Student: What are we starting with, and how does it sit?

Tutor: The target is the bacterial Clp protease adapter protein ClpS: MSIKDLTIEKTKTRLKEPKKYKVVMYNDDFTPMDFVVYILVNIFRKKHDDATNIMMKVHKEGSAVVGTYSYDIAVTKVEKANFLAKEEGFPFKIKVQEA

The binder is a nanobody, beginning as: QVQLQESGGGLVAAGGSLRLSCAASGNITNFSKMGWYRQAPGKERELVASISDFGSTYYADSVKGRFTISRDNAKNTVYLAMASLKPEDTAVYYCAAVLDLTVPVSNIRPSDVDYWGQGTQVTVSS

The two are predicted to dock like this:
């Protein structure tokens, strides 16, 4: 077995690591702050204090990263959040991006 | 463990009113949806009204304009105000609570319900 073969084996092993995706929440003037905290606590499993801090960052800075997840988890959480926002008629925006 | 306790059922003359209450107790979590089902003798259990945690509502066509669902999250209680009652409203009324955030308020199936109350009888006499 050559040194090249060992290097290829190590490279293949590292390439199996899953990509991570960030979830980004965006500010708007109409979505209630308590709805934002509700989403962060109940879908993204944030402690209430952390959810409040993220909500305030979204309000102040226009957007904030909510968390980083595998693709399937990020999409599932974002789909749930968007479903709830549509149900309540809020213009809430949250998206998956490559980390 | 969560328990749902209905109250406010009874006998009422047609055209009358009743107010049902459903209080949740136990190890309470945030319910995504709460609602009222009813089942008349020989009929399937049907969704009457439902409400989301943020106040979006659904009503069956047969009760629109006569029934009003409301929710007091501080008391973990859902209400059904029933007015202009008709004999066909006679049924056992069941409180229901749903944990799954993705169940739409307008389409809660019995299989989606995580907790049921024991039911309260409403009888509307002619």
């Amino acid at each position: 077995m050559s040194i090249k073969d060992l290097t290829i084996e190590k490279t293949k092993t590292r390439l199996k690591e899953p990509k991570k995706y960030k979830v980004v929440m965006y500010n708007d003037d109409f979505t209630p702050m308590d709805f934002v905290v509700y989403i962060l606590v109940n879908i993204f499993r944030k402690k209430h204090d952390d959810a409040t801090n993220i909500m305030m960052k979204v309000h102040k800075e226009g957007s904030a990263v909510v968390g980083t997840y595998s693709y399937d988890i990020a999409v599932t959480k974002v789909e749930k959040a968007n479903f709830l926002a549509k149900e309540e008629g809020f213009p809430f925006k949250i998206k998956v991006q490559e980390a | 463990q969560v328990q749902l306790q209905e109250s406010g059922g009874g006998l009422v003359a047609a055209g009358g009113s009743l107010r049902l209450s459903c209080a949740a107790s136990g190890n309470i979590t945030n319910f995504s949806k709460m609602g009222w089902y009813r089942q008349a003798p020989g009929k399937e259990r049907e969704l009457v009204a439902s409400i989301s945690d943020f106040g979006s509502t659904y009503y069956a066509d047969s009760v629109k304009g006569r029934f009003t669902i409301s929710r007091d999250n501080a008391k973990n209680t859902v209400y059904l105000a029933m007015a202009s009652l008709k004999p066909e409203d006679t049924a056992v009324y069941y409180c229901a609570a749903v944990l799954d955030l993705t169940v739409p308020v307008s389409n809660i199936r019995p299989s989606d319900v995580d907790y049921w109350g024991q039911g309260t009888q409403v009888t509307v006499s002619s």

Positions are numbered sequentially along each chain, not by an antibody scheme. All structures and effects on binding here are computational predictions, not measurements.

The nanobody rests against helices of ClpS. In CDR1, N30 hydrogen-bonds to target N42 and K33 forms a salt bridge with E87. In CDR2, S52 and S56 hydrogen-bond to target E88, D53 lies against Y38, and F54 nestles among D34, F35, Y38 and E88. CDR3 covers target I43, K80, F83, L84 and E87.

Student: What happens with D53I in CDR2 and T102L in CDR3?

Tutor: Predicted binding is improved, and this mutant becomes the current lead. I53 keeps the contact with target Y38, while L102 touches target F83 as well as K80. Nonpolar side chains plausibly suit these aromatic rings, though either replacement could be responsible.

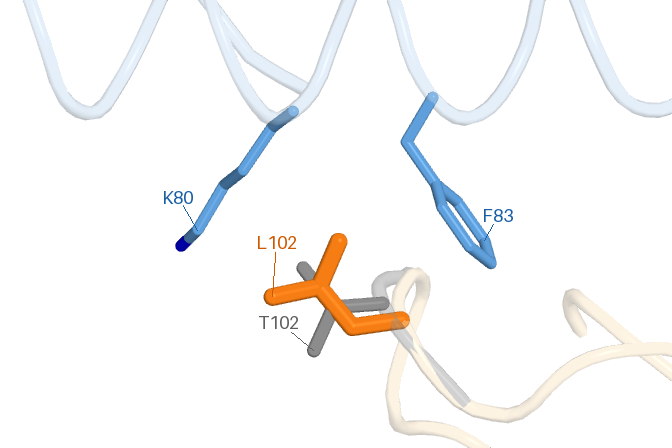
T102L beside target K80 and F83, with the old side chain gray, the new one orange and target residues blue. The close-ups each come from a single predicted structure, whose polar contacts are dashed; only those that persist from model to model count as bonds in the text.

Student: And K33N in CDR1, with L102A and P104G in CDR3?

Tutor: Predicted affinity decreases sharply, and no reliable pose emerges. The replacements remove the charge that paired with target E87 and trim the side chains covering K80 and F83. Their individual costs cannot be separated.

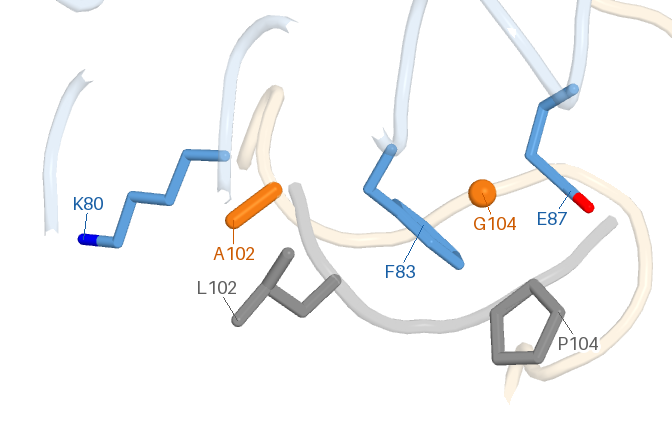
L102A and P104G with target K80, F83 and E87.

Student: What about I53F?

Tutor: It is predicted to be neutral, so the lead keeps I53. Both side chains rest on target Y38, and an aromatic partner apparently adds nothing.

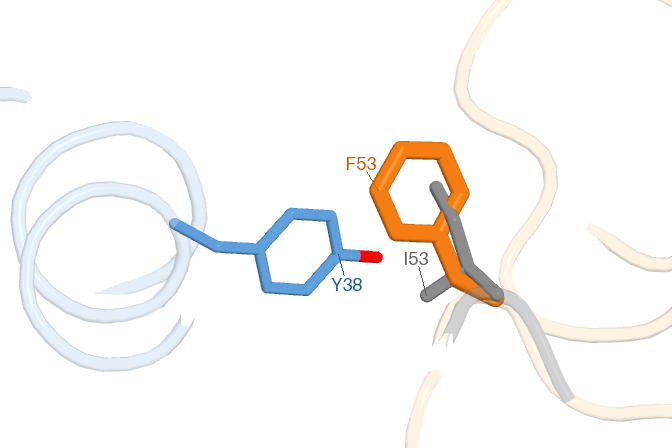
I53F with target Y38.

Student: How does S52I fare in CDR2?

Tutor: It is a much poorer predicted binder. Isoleucine presses against target E87 and E88 but cannot make serine's hydrogen bond to E88. Binder F54 gains a backbone bond to E88, while L101 loses target L84. Crowding a carboxylate with a bulkier group that lacks a hydroxyl is probably costly.

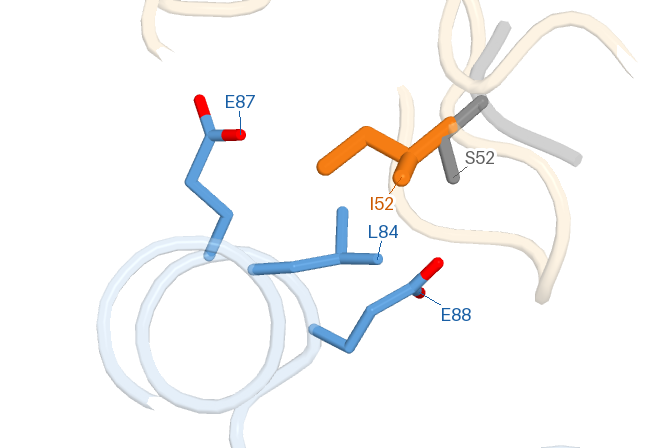
S52I with target L84, E87 and E88.

Student: And S52T?

Tutor: Predicted affinity increases, making this the current lead. Threonine keeps the hydrogen bond to target E88 and adds packing against E87 and E88, although binder S56 loses its bond to the E87 backbone. The likely advantage is an extra methyl group with the hydroxyl preserved.

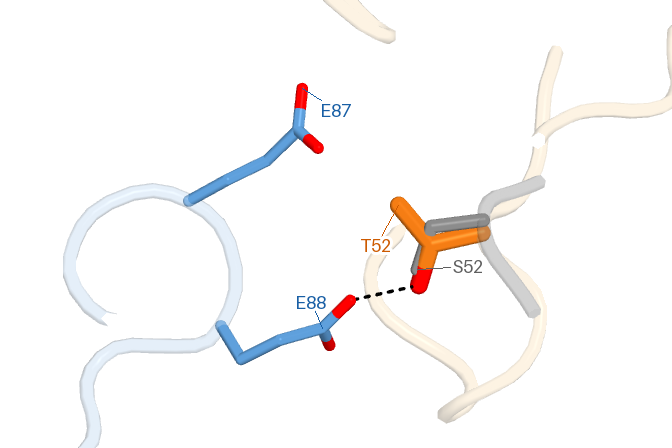
S52T with target E87 and E88.

Student: What does R109L do in CDR3?

Tutor: Predicted binding is unchanged, and the lead stays. Neither side chain makes lasting contact with ClpS.

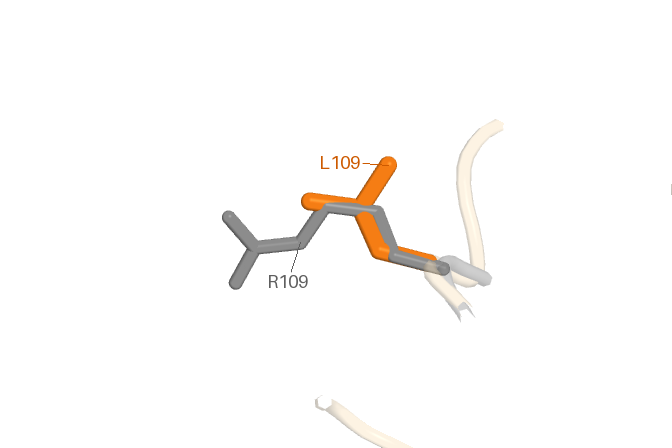
R109L, with no target residue near enough to draw.

Student: How about I28D in CDR1?

Tutor: It is predicted to be harmless, without advancing the lead. Neither residue engages the target, which may be why the new charge is tolerated.

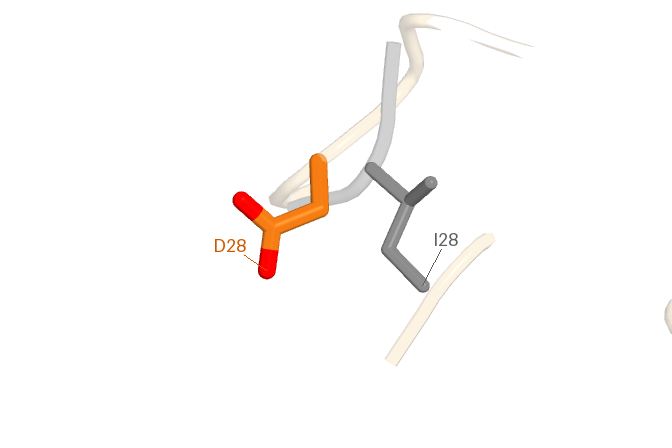
I28D, with no target residue close enough to show.

Student: Suppose we combine F54P in CDR2 with L101I in CDR3?

Tutor: The pair is predicted to be strongly deleterious. Proline keeps target F35 and E88 but loses the ring's contacts with D34 and Y38. I101 also leaves Y38, holding L84 and picking up I43 and K80. Uncovering Y38 may matter, but neither replacement is isolated.

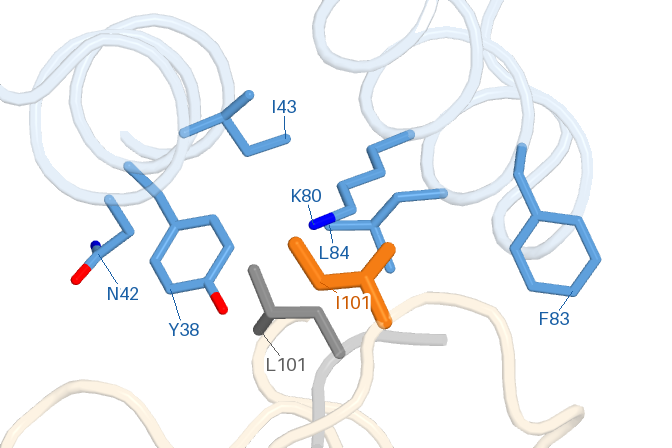
L101I with target Y38, N42, I43, K80, F83 and L84.

Student: What about I28D together with I53R and L102V?

Tutor: This mutant is a better predicted binder and becomes the current lead, carrying all three forward. D28 stays clear of the target, R53 still lies on Y38, and V102 still covers K80 and F83. Elsewhere, binder N30 regains its bond to N42, and L101 reaches I43. I28D alone was neutral, which hints at the other two, but their similar contacts leave the gain largely unexplained.

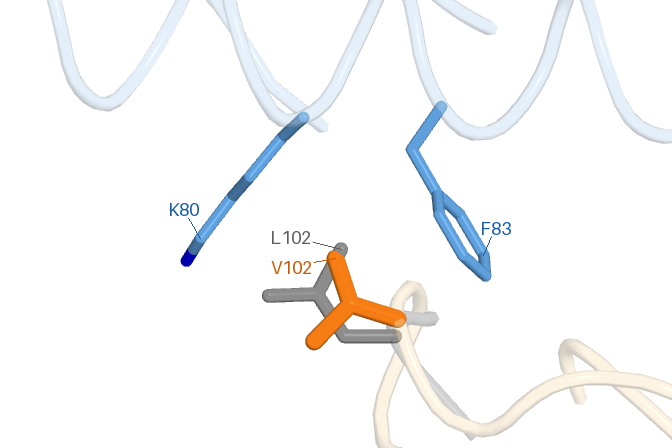
L102V with target K80 and F83.

Student: And G55H in CDR2, with L101W and P104Y in CDR3?

Tutor: Predicted binding is greatly reduced. H55 loses glycine's faint contact with target E88. W101 keeps L84 but trades Y38 and I43 for K80, and Y104 only grazes F83 and E87, whereas proline sat against F83. Binder V102 also loses F83, and V105 loses its backbone bond and packing with E87. The large rings may be displacing CDR3.

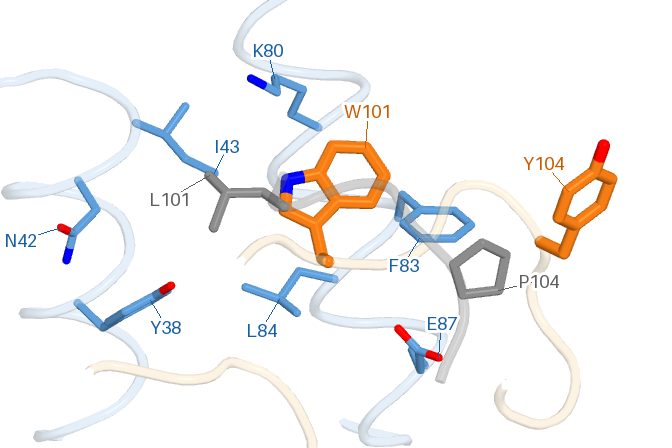
L101W and P104Y with target Y38, N42, I43, K80, F83, L84 and E87.

Student: What does G55P do?

Tutor: It is predicted to be neutral and is not kept. Like glycine, proline only brushes target E88. Binder S56 gains a backbone bond to E88 while F54 loses D34, perhaps an even trade.

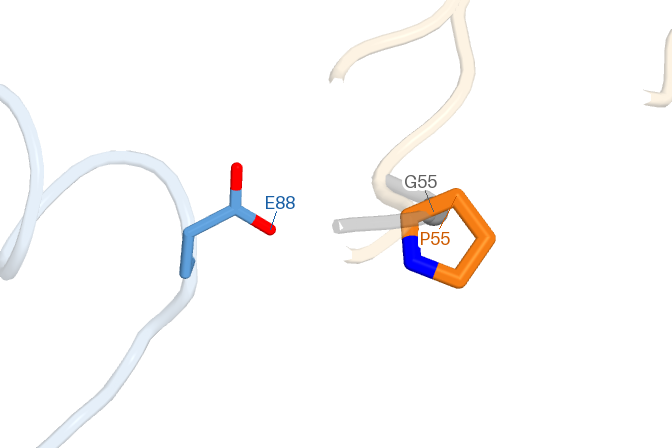
G55P with target E88.

Student: And S32V in CDR1?

Tutor: Predicted affinity stays about the same, so the lead stands. Valine sits against target Y38, which serine only skimmed, and binder S56 gains a backbone bond to E88. However, binder L101 loses Y38, T52 loses E87 and F54 loses D34, so contact seems merely redistributed.

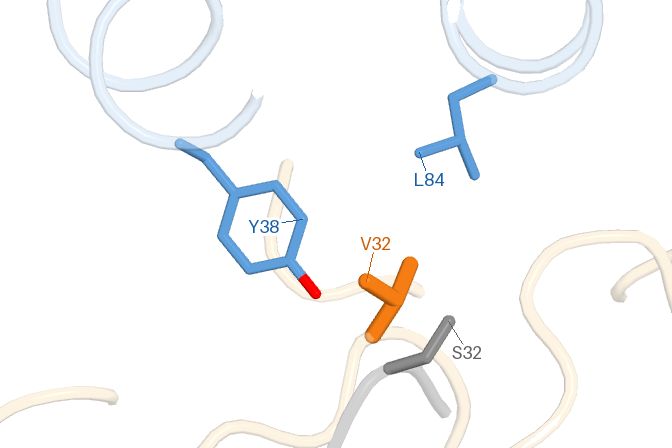
S32V with target Y38 and L84.

Student: What if CDR2 takes T52A, F54V and S56D?

Tutor: That combination is predicted to be very harmful, leaving no dependable pose. It removes both hydroxyls that bonded to target E88, shrinks the side chain at 54, and introduces a negative charge that could repel E88.

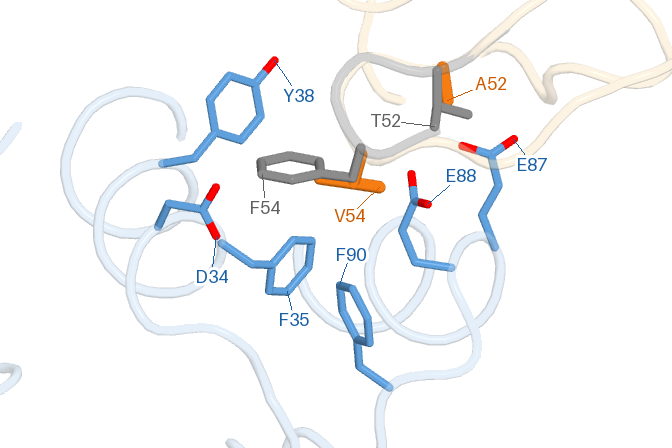
F54V and T52A laid onto the earlier design's pose, with target D34, F35, Y38, E87, E88 and F90.

Student: And F54V alone?

Tutor: Predicted affinity again decreases steeply, with no trustworthy pose, so this replacement is damaging by itself. Valine is presumably too short to span target D34, F35, Y38 and E88 as the ring does. The costs of T52A and S56D remain unknown.

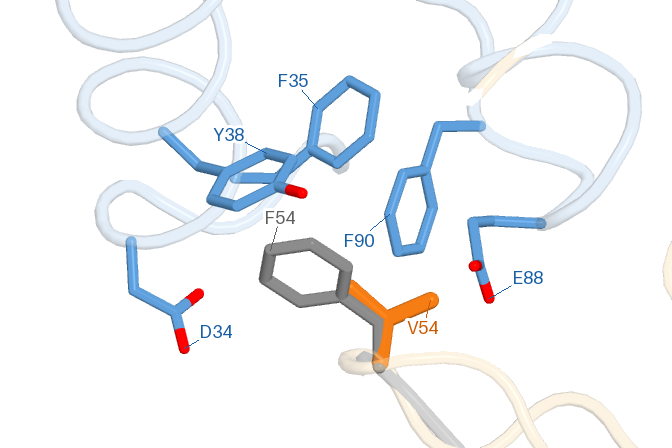
F54V laid onto the earlier design's pose, with target D34, F35, Y38, E88 and F90.

Student: How do T52Y in CDR2 and V105R in CDR3 fare?

Tutor: They make a far poorer predicted binder. Y52 reaches target L84 and hydrogen-bonds to E87 instead of E88. R105, replacing the valine that lay on E87, bonds to that residue's backbone and forms a salt bridge with it, while binder K33 loses its own bridge. Binder F54 gains target F90 and a backbone bond to E88, and S56 bonds to the E87 backbone. The new contacts may simply come at the expense of better ones.

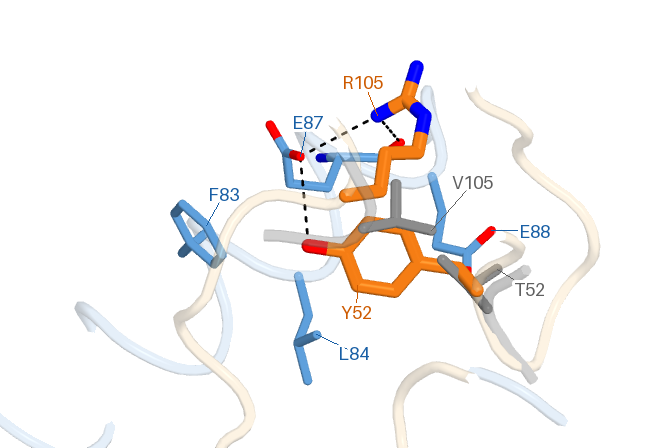
T52Y and V105R with target F83, L84, E87 and E88.

Student: What about G55L?

Tutor: Predicted binding is essentially unchanged, and glycine stays. Leucine likewise only skims target E88, suggesting that this position lies at the rim.

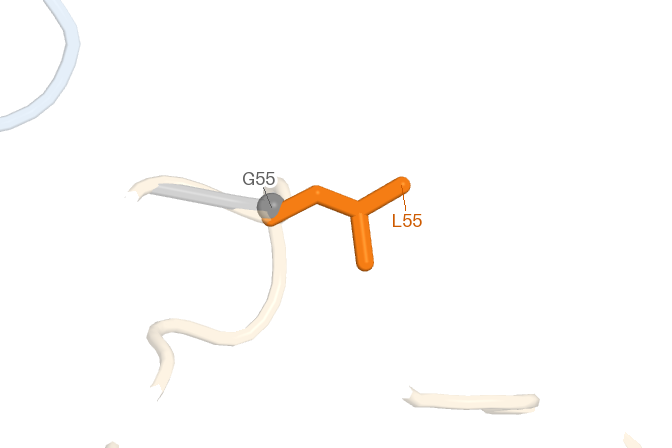
G55L, with no target residue near enough to draw.

Student: And R53F, F54Y and L101I together?

Tutor: Predicted binding is markedly reduced. F53 still rests on target Y38, but Y54 and I101 both lose it while keeping their other partners. Phenylalanine at 53 was tolerated in an earlier lead, so suspicion falls on the other two.

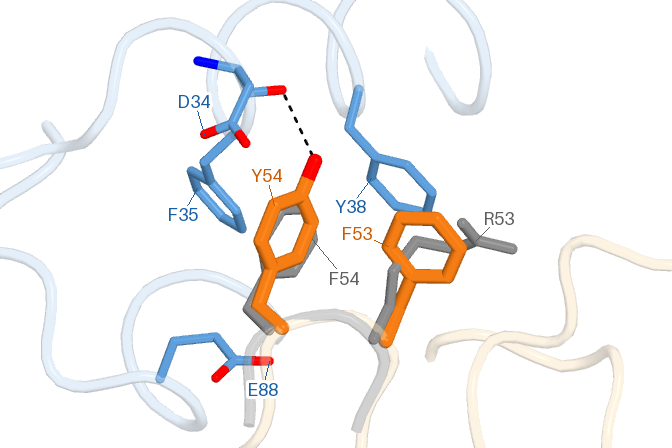
F54Y and R53F with target D34, F35, Y38 and E88.

Student: Which design comes out best?

Tutor: The lead carrying I28D, S52T, D53R and T102V relative to the start. It is a far better predicted binder, with a confidently modelled interface: QVQLQESGGGLVAAGGSLRLSCAASGNDTNFSKMGWYRQAPGKERELVASITRFGSTYYADSVKGRFTISRDNAKNTVYLAMASLKPEDTAVYYCAAVLDLVVPVSNIRPSDVDYWGQGTQVTVSS

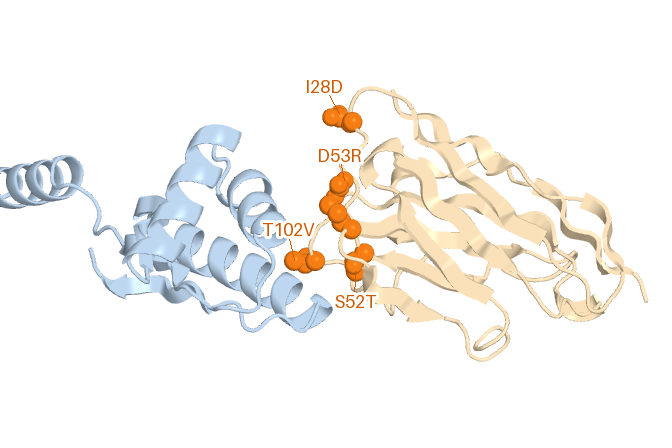
The final complex, with the target pale blue, the binder pale orange and side chains that differ from the start as orange spheres.

Student: So what does ClpS want from a binder?

Tutor: The predictions favor phenylalanine at binder position 54, against target F35 and Y38, and a small hydroxyl-bearing residue at 52, preferably threonine, bonding to E88. The best design also keeps N30 on target N42, K33 on E87 and S56 on E88. Its CDR3 offers modest nonpolar side chains: L101 for target Y38, I43 and L84, V102 for K80 and F83, P104 for F83, and V105 for E87. Those preferences are less certain, because these positions change only in combinations.

Binder position 53 accepts varied side chains along Y38, and 28, 32, 55 and 109 tolerate their single replacements. The predictions argue against shrinking F54 or putting a bulkier nonpolar group at 52 and, more tentatively, against adding large rings at 101 and 104 or breaking the salt bridge between binder K33 and target E87.